# Nanobody substitutions at the interface with human SPO16

The target was human Protein SPO16 homolog (SPO16).

Target sequence: MAESGKEKIKWTTTIIISSSLKSYEVATALENRSHKVRYSDSVENGSIIFSLSGVAFLLMDTKECLLSTEEIFLAKIEKFINIHQNSFLVLSAALHGPEEWKLMFRIQQRFLGCNLRILPVHNTVNAINLMCTIAKTTSKPYIDSICYRMITAKAYIIEQSPVWKTLQKIKLNSDSVNPN

Starting nanobody, numbered sequentially along the chain: AVQLQASGGGFVQPGGSLRLSCAASGFSFSSYAMGWFRQAPGKEREFVSAISNSGRSTKYADSVKGRFTISRDNSKNTVYLQMNSLRAEDTATYYCAKDTYAILYTAHEDDYDYWGQGTQVTVSS

All structures and effects on binding were computed by a predictive model, and none was measured.

## CDR3 positions 102 and 110

The first step, A to T at position 102 in CDR3, was predicted to weaken binding greatly. The alanine's backbone had formed a hydrogen bond with T166, in a target helix. With threonine, the nanobody could not be placed reliably. A branched side chain may have fitted poorly here, but there were no dependable contacts to confirm this. The starting sequence remained the working design.

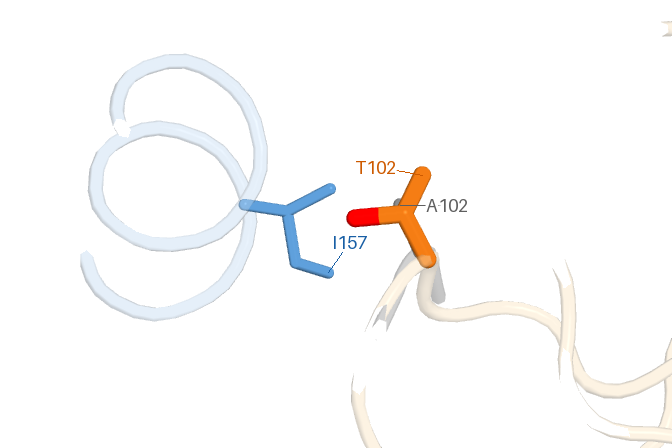
A to T at position 102 near target I157, with the old binder laid onto the new pose, the old side chain gray, the new one orange and the target blue. Each close-up shows one of several predicted models, with close polar atoms joined by dashes; the text follows the consensus of the predictions, so the two can differ.

D to Y at position 110, further along CDR3, also ranked far worse and was dropped. The aspartate had only grazed target K36, and the tyrosine variant had no well-defined binding mode. Losing a negative charge near that lysine may have mattered, although so faint a contact hardly explained the size of the effect.

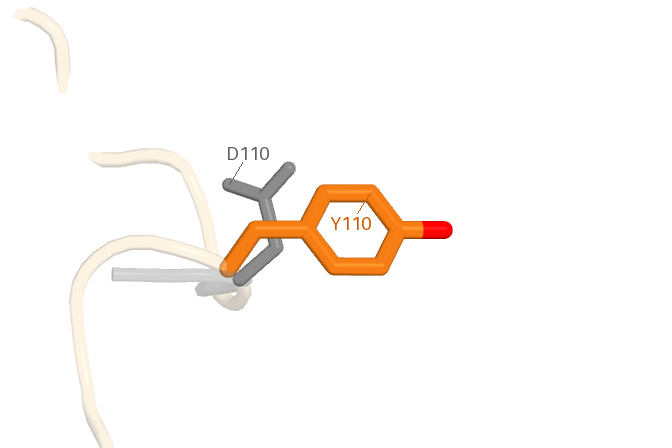
D to Y at position 110, with the old binder overlaid on the new pose and no target residue close enough to draw.

With A to Q at position 102, predicted affinity fell sharply. As with threonine, an arrangement that included the backbone hydrogen bond to target T166 gave way to an uncertain placement, leaving the cause unclear. Alanine stayed.

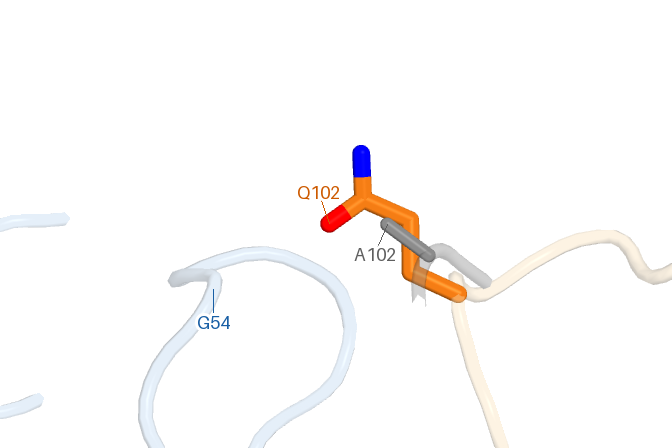
A to Q at position 102 near target G54, with the old binder overlaid on the new pose.

A to P at position 102 was predicted to stabilize the complex greatly, and it entered the working design. Proline made the same backbone hydrogen bond to target T166 as alanine, so no new contact accounted for the gain. Its ring restricts backbone rotation and may have held CDR3 in a shape suited to the target helix.

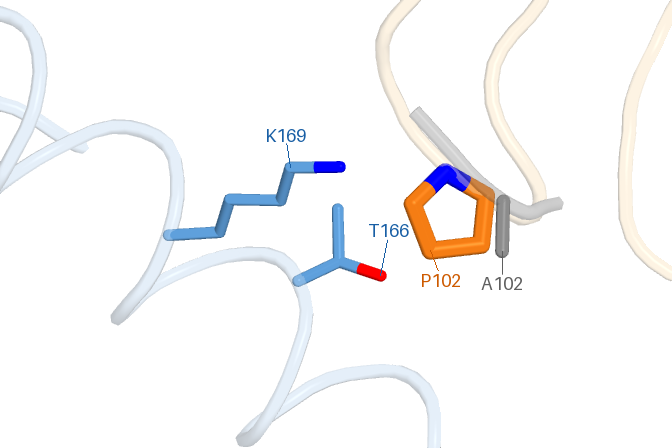
A to P at position 102, with target T166 and K169.

## CDR3 along the target strand

D to Y at position 111 made predicted binding much weaker and was not kept. The aspartate had formed salt bridges with K36 and R38 on a target strand. Tyrosine lay against both and hydrogen-bonded to target T166. Other contacts shifted too: binder D99 paired with target R38, while binder S57 lost its hydrogen bond to target S19. The new contacts apparently could not replace a carboxylate set beside this positively charged pair.

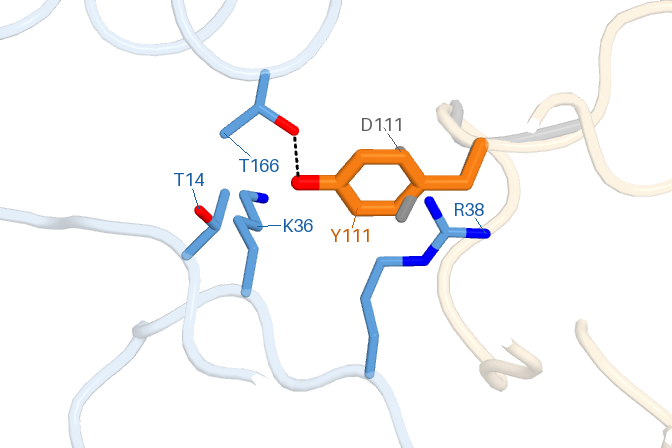
D to Y at position 111 among target T14, K36, R38 and T166, with the old binder overlaid on the new pose.

The next step, H to W at position 108, was predicted to destabilize the complex severely, so histidine remained. Both rings rested against target K36. In CDR2, R56 gained a hydrogen bond to the backbone of target D41, and the T58 backbone lost one to target K22. The bulkier indole found no additional partner and may have nudged the nanobody out of position, though the contacts changed little for so large a loss.

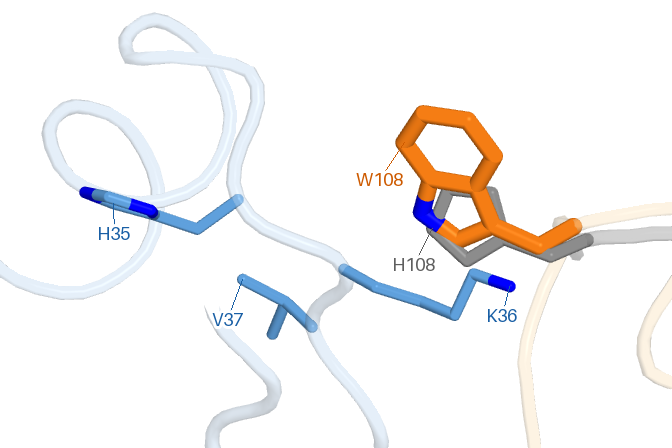
H to W at position 108, with target H35, K36 and V37.

Y to T at position 105 ranked far below the working design and was discarded. The tyrosine had hydrogen-bonded to target S19, nestled against K22, Y39 and S40, and paired its backbone with that of Y39. The threonine variant gave no trustworthy complex. Threonine retains a hydroxyl, but it probably lacked the reach and broad surface needed to span these target residues.

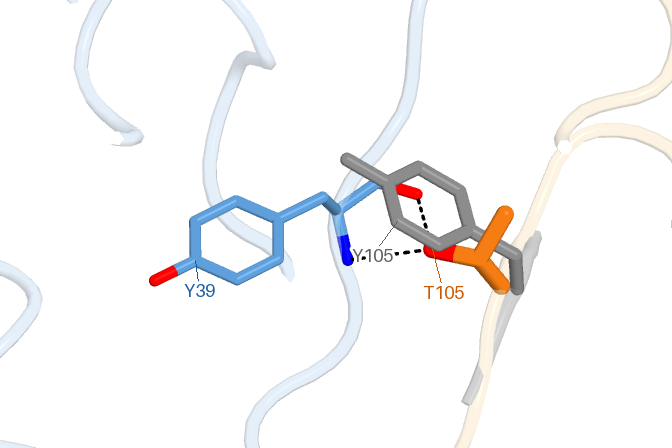
Y to T at position 105 near target Y39, with the old binder overlaid on the new pose.

## CDR2 position 59 and CDR3 position 108

One step combined K to Y at position 59 with H to Y at position 108. Predicted binding was stronger, and both substitutions were carried forward. Binder K59 had leaned on target Y39, whereas Y59 touched K22 as well. Binder Y108 kept the histidine's contact with target K36 and added packing against V37 and a hydrogen bond to its backbone. The tyrosines plausibly covered the target surface more fully, but neither could be credited alone. The bond from binder T58 to target K22 disappeared here too, suggesting that its loss was not the whole explanation for the tryptophan result.

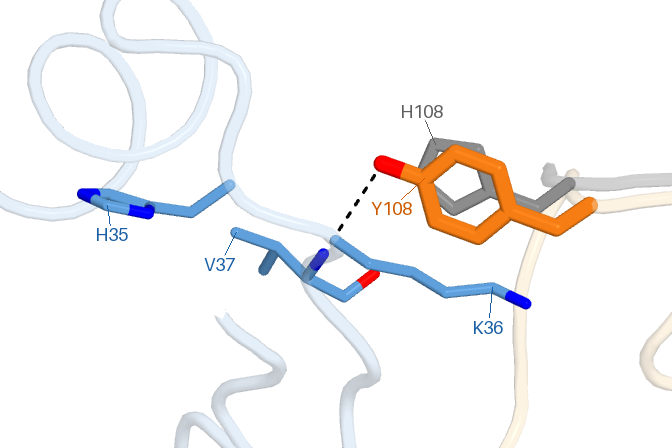
H to Y at position 108, with target H35, K36 and V37.

## CDR3 beside the target helices

A to H at position 107 left predicted affinity essentially unchanged and was not adopted. Alanine had no consistent partner, while histidine hydrogen-bonded to E31 in a target helix. Binder P102 and I103 picked up contacts around target Y156, I157 and Q160, but binder T100 and Y101 lost their hold on the stretch containing target K169 and I170. These gains and losses may have cancelled out.

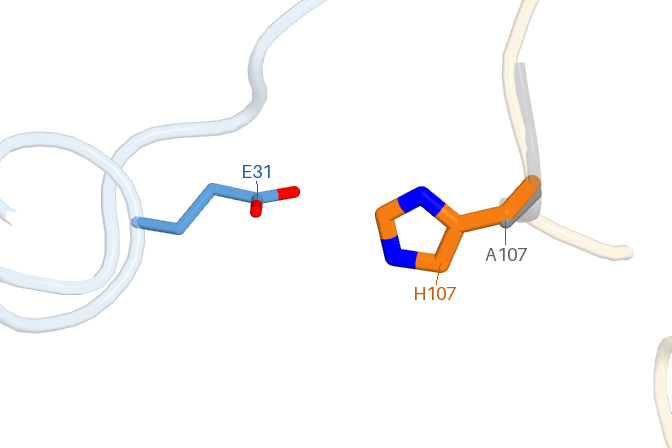
A to H at position 107 near target E31, with the old binder overlaid on the new pose.

P to Q at position 102 was predicted to weaken binding substantially, and proline was retained. Glutamine lost the backbone hydrogen bond to target T166 and made no lasting contact in exchange. The neighbouring binder residues T100 and Y101 also let go of target K169, and Y101 of I170, consistent with proline helping to organize this part of the loop.

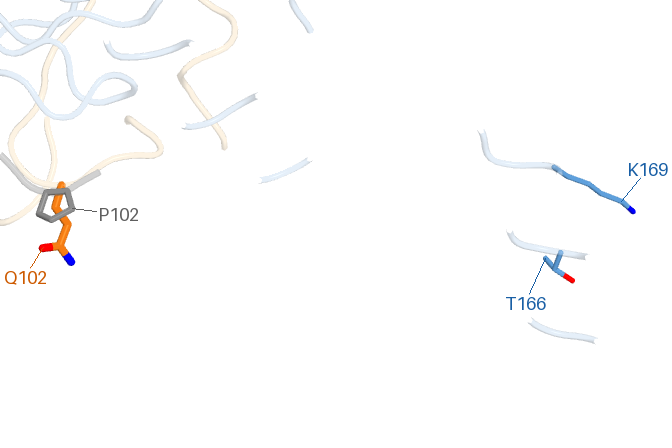
P to Q at position 102, with target T166 and K169.

With A to K at position 107, predicted affinity rose slightly, and lysine joined the working design. Where alanine had made no regular contact, lysine formed a salt bridge with target E31. Its long, flexible, positively charged side chain seemed able to reach the glutamate without the rearrangement that accompanied histidine.

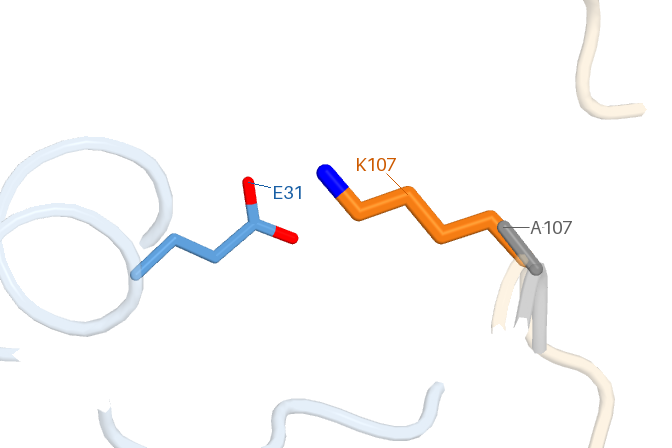
A to K at position 107, with target E31.

## The middle of CDR3

Y to M at position 105, together with T to W at position 106, ranked far worse, and neither was kept. Binder Y105 had engaged target S19, K22, Y39 and S40, while T106 had only brushed target V37 and R38. The variant's position on the target was uncertain. Removing the tyrosine or crowding the strand with tryptophan could each have been responsible, and this step did not separate them.

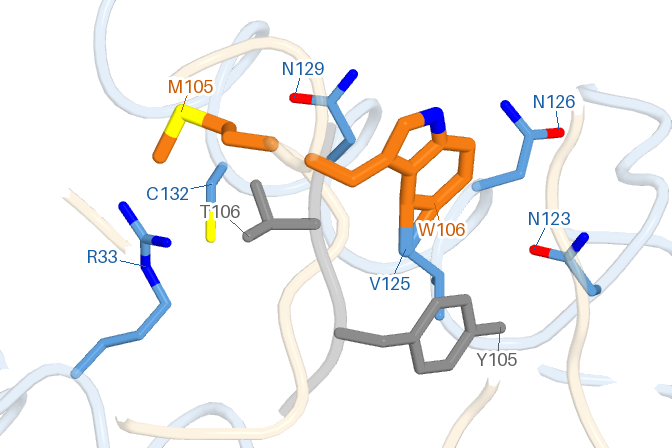
Y to M at position 105 and T to W at position 106 near target R33, N123, V125, N126, N129 and C132, with the old binder overlaid on the new pose.

After Y to I at position 105, predicted binding was much weaker, so tyrosine stayed. Isoleucine preserved the backbone pairing and packing with target Y39, but lost the hydrogen bond to S19 and the contacts with K22 and S40. Binder L104 also came away from target R38, and new CDR2 hydrogen bonds to target D41 and K22 did not compensate. Taken with the threonine result, this suggested that the tyrosine side chain mattered beyond the backbone pairing.

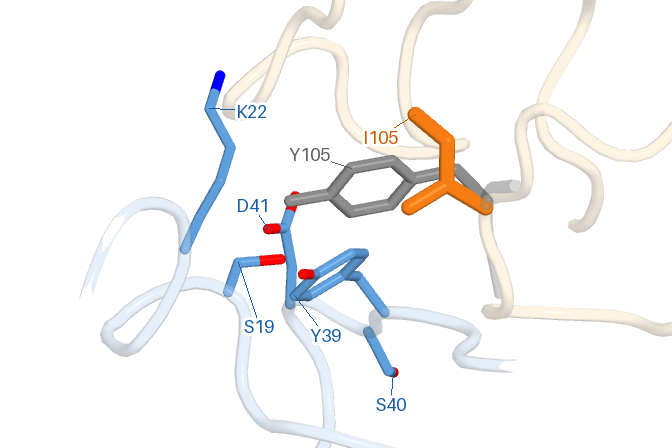
Y to I at position 105, with target S19, K22, Y39, S40 and D41.

P to E at position 102 ranked about level with the working design, which kept its proline. The backbone hydrogen bond moved from target T166 to Y156, against which glutamate also packed. Binder T100 and Y101 left the region of target K169 and I170, Y101 bonded to the backbone of target R149, and binder R56 gained a salt bridge with target D41. This alternative arrangement may have offset the loss of proline. Since glutamate and glutamine are similar in size, bulk alone could not explain the results at this position.

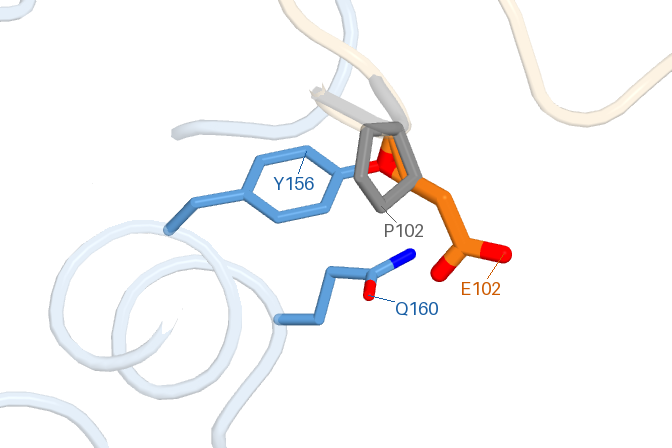
P to E at position 102 near target Y156 and Q160, with the old binder overlaid on the new pose.

## The whole interface

The best design overall carried K to Y at position 59, A to P at position 102, A to K at position 107 and H to Y at position 108. It ranked far better than the start, and its interface was predicted with confidence.

Final sequence: AVQLQASGGGFVQPGGSLRLSCAASGFSFSSYAMGWFRQAPGKEREFVSAISNSGRSTYYADSVKGRFTISRDNSKNTVYLQMNSLRAEDTATYYCAKDTYPILYTKYEDDYDYWGQGTQVTVSS

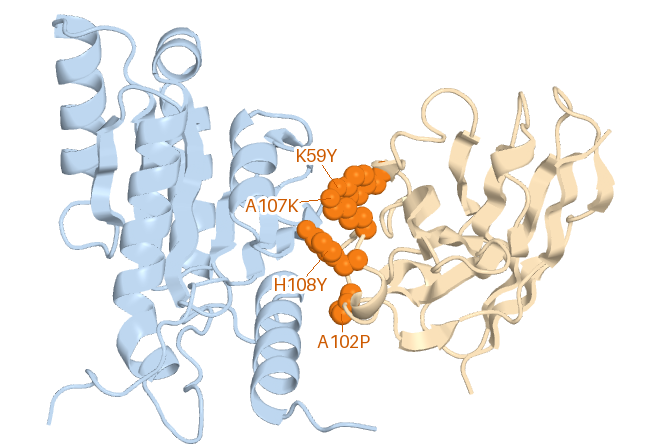
The final complex, with the target pale blue, the binder pale orange and the side chains that differ from the start as orange spheres.

The predictions favored a binder whose CDR3 followed the target strand from K36 to S40 and also met the helix around T166. They called for tyrosine at position 105 to span target S19, K22 and Y39, and aspartates at 110 and 111 facing target K36 and, for 111, R38. Proline was favored at 102, matched only by glutamate with different contacts. Tyrosines at 59 and 108 helped as a pair, and lysine at 107 added a little opposite target E31. Hydrophobic binder residues I103 and L104, and the CDR2 serines 52, 54 and 57 around target D41, also supported the modelled interface but were never varied.

The predictions argued against threonine or glutamine at 102, threonine or isoleucine at 105, tryptophan at 108, tyrosine in place of either aspartate, and methionine at 105 combined with tryptophan at 106.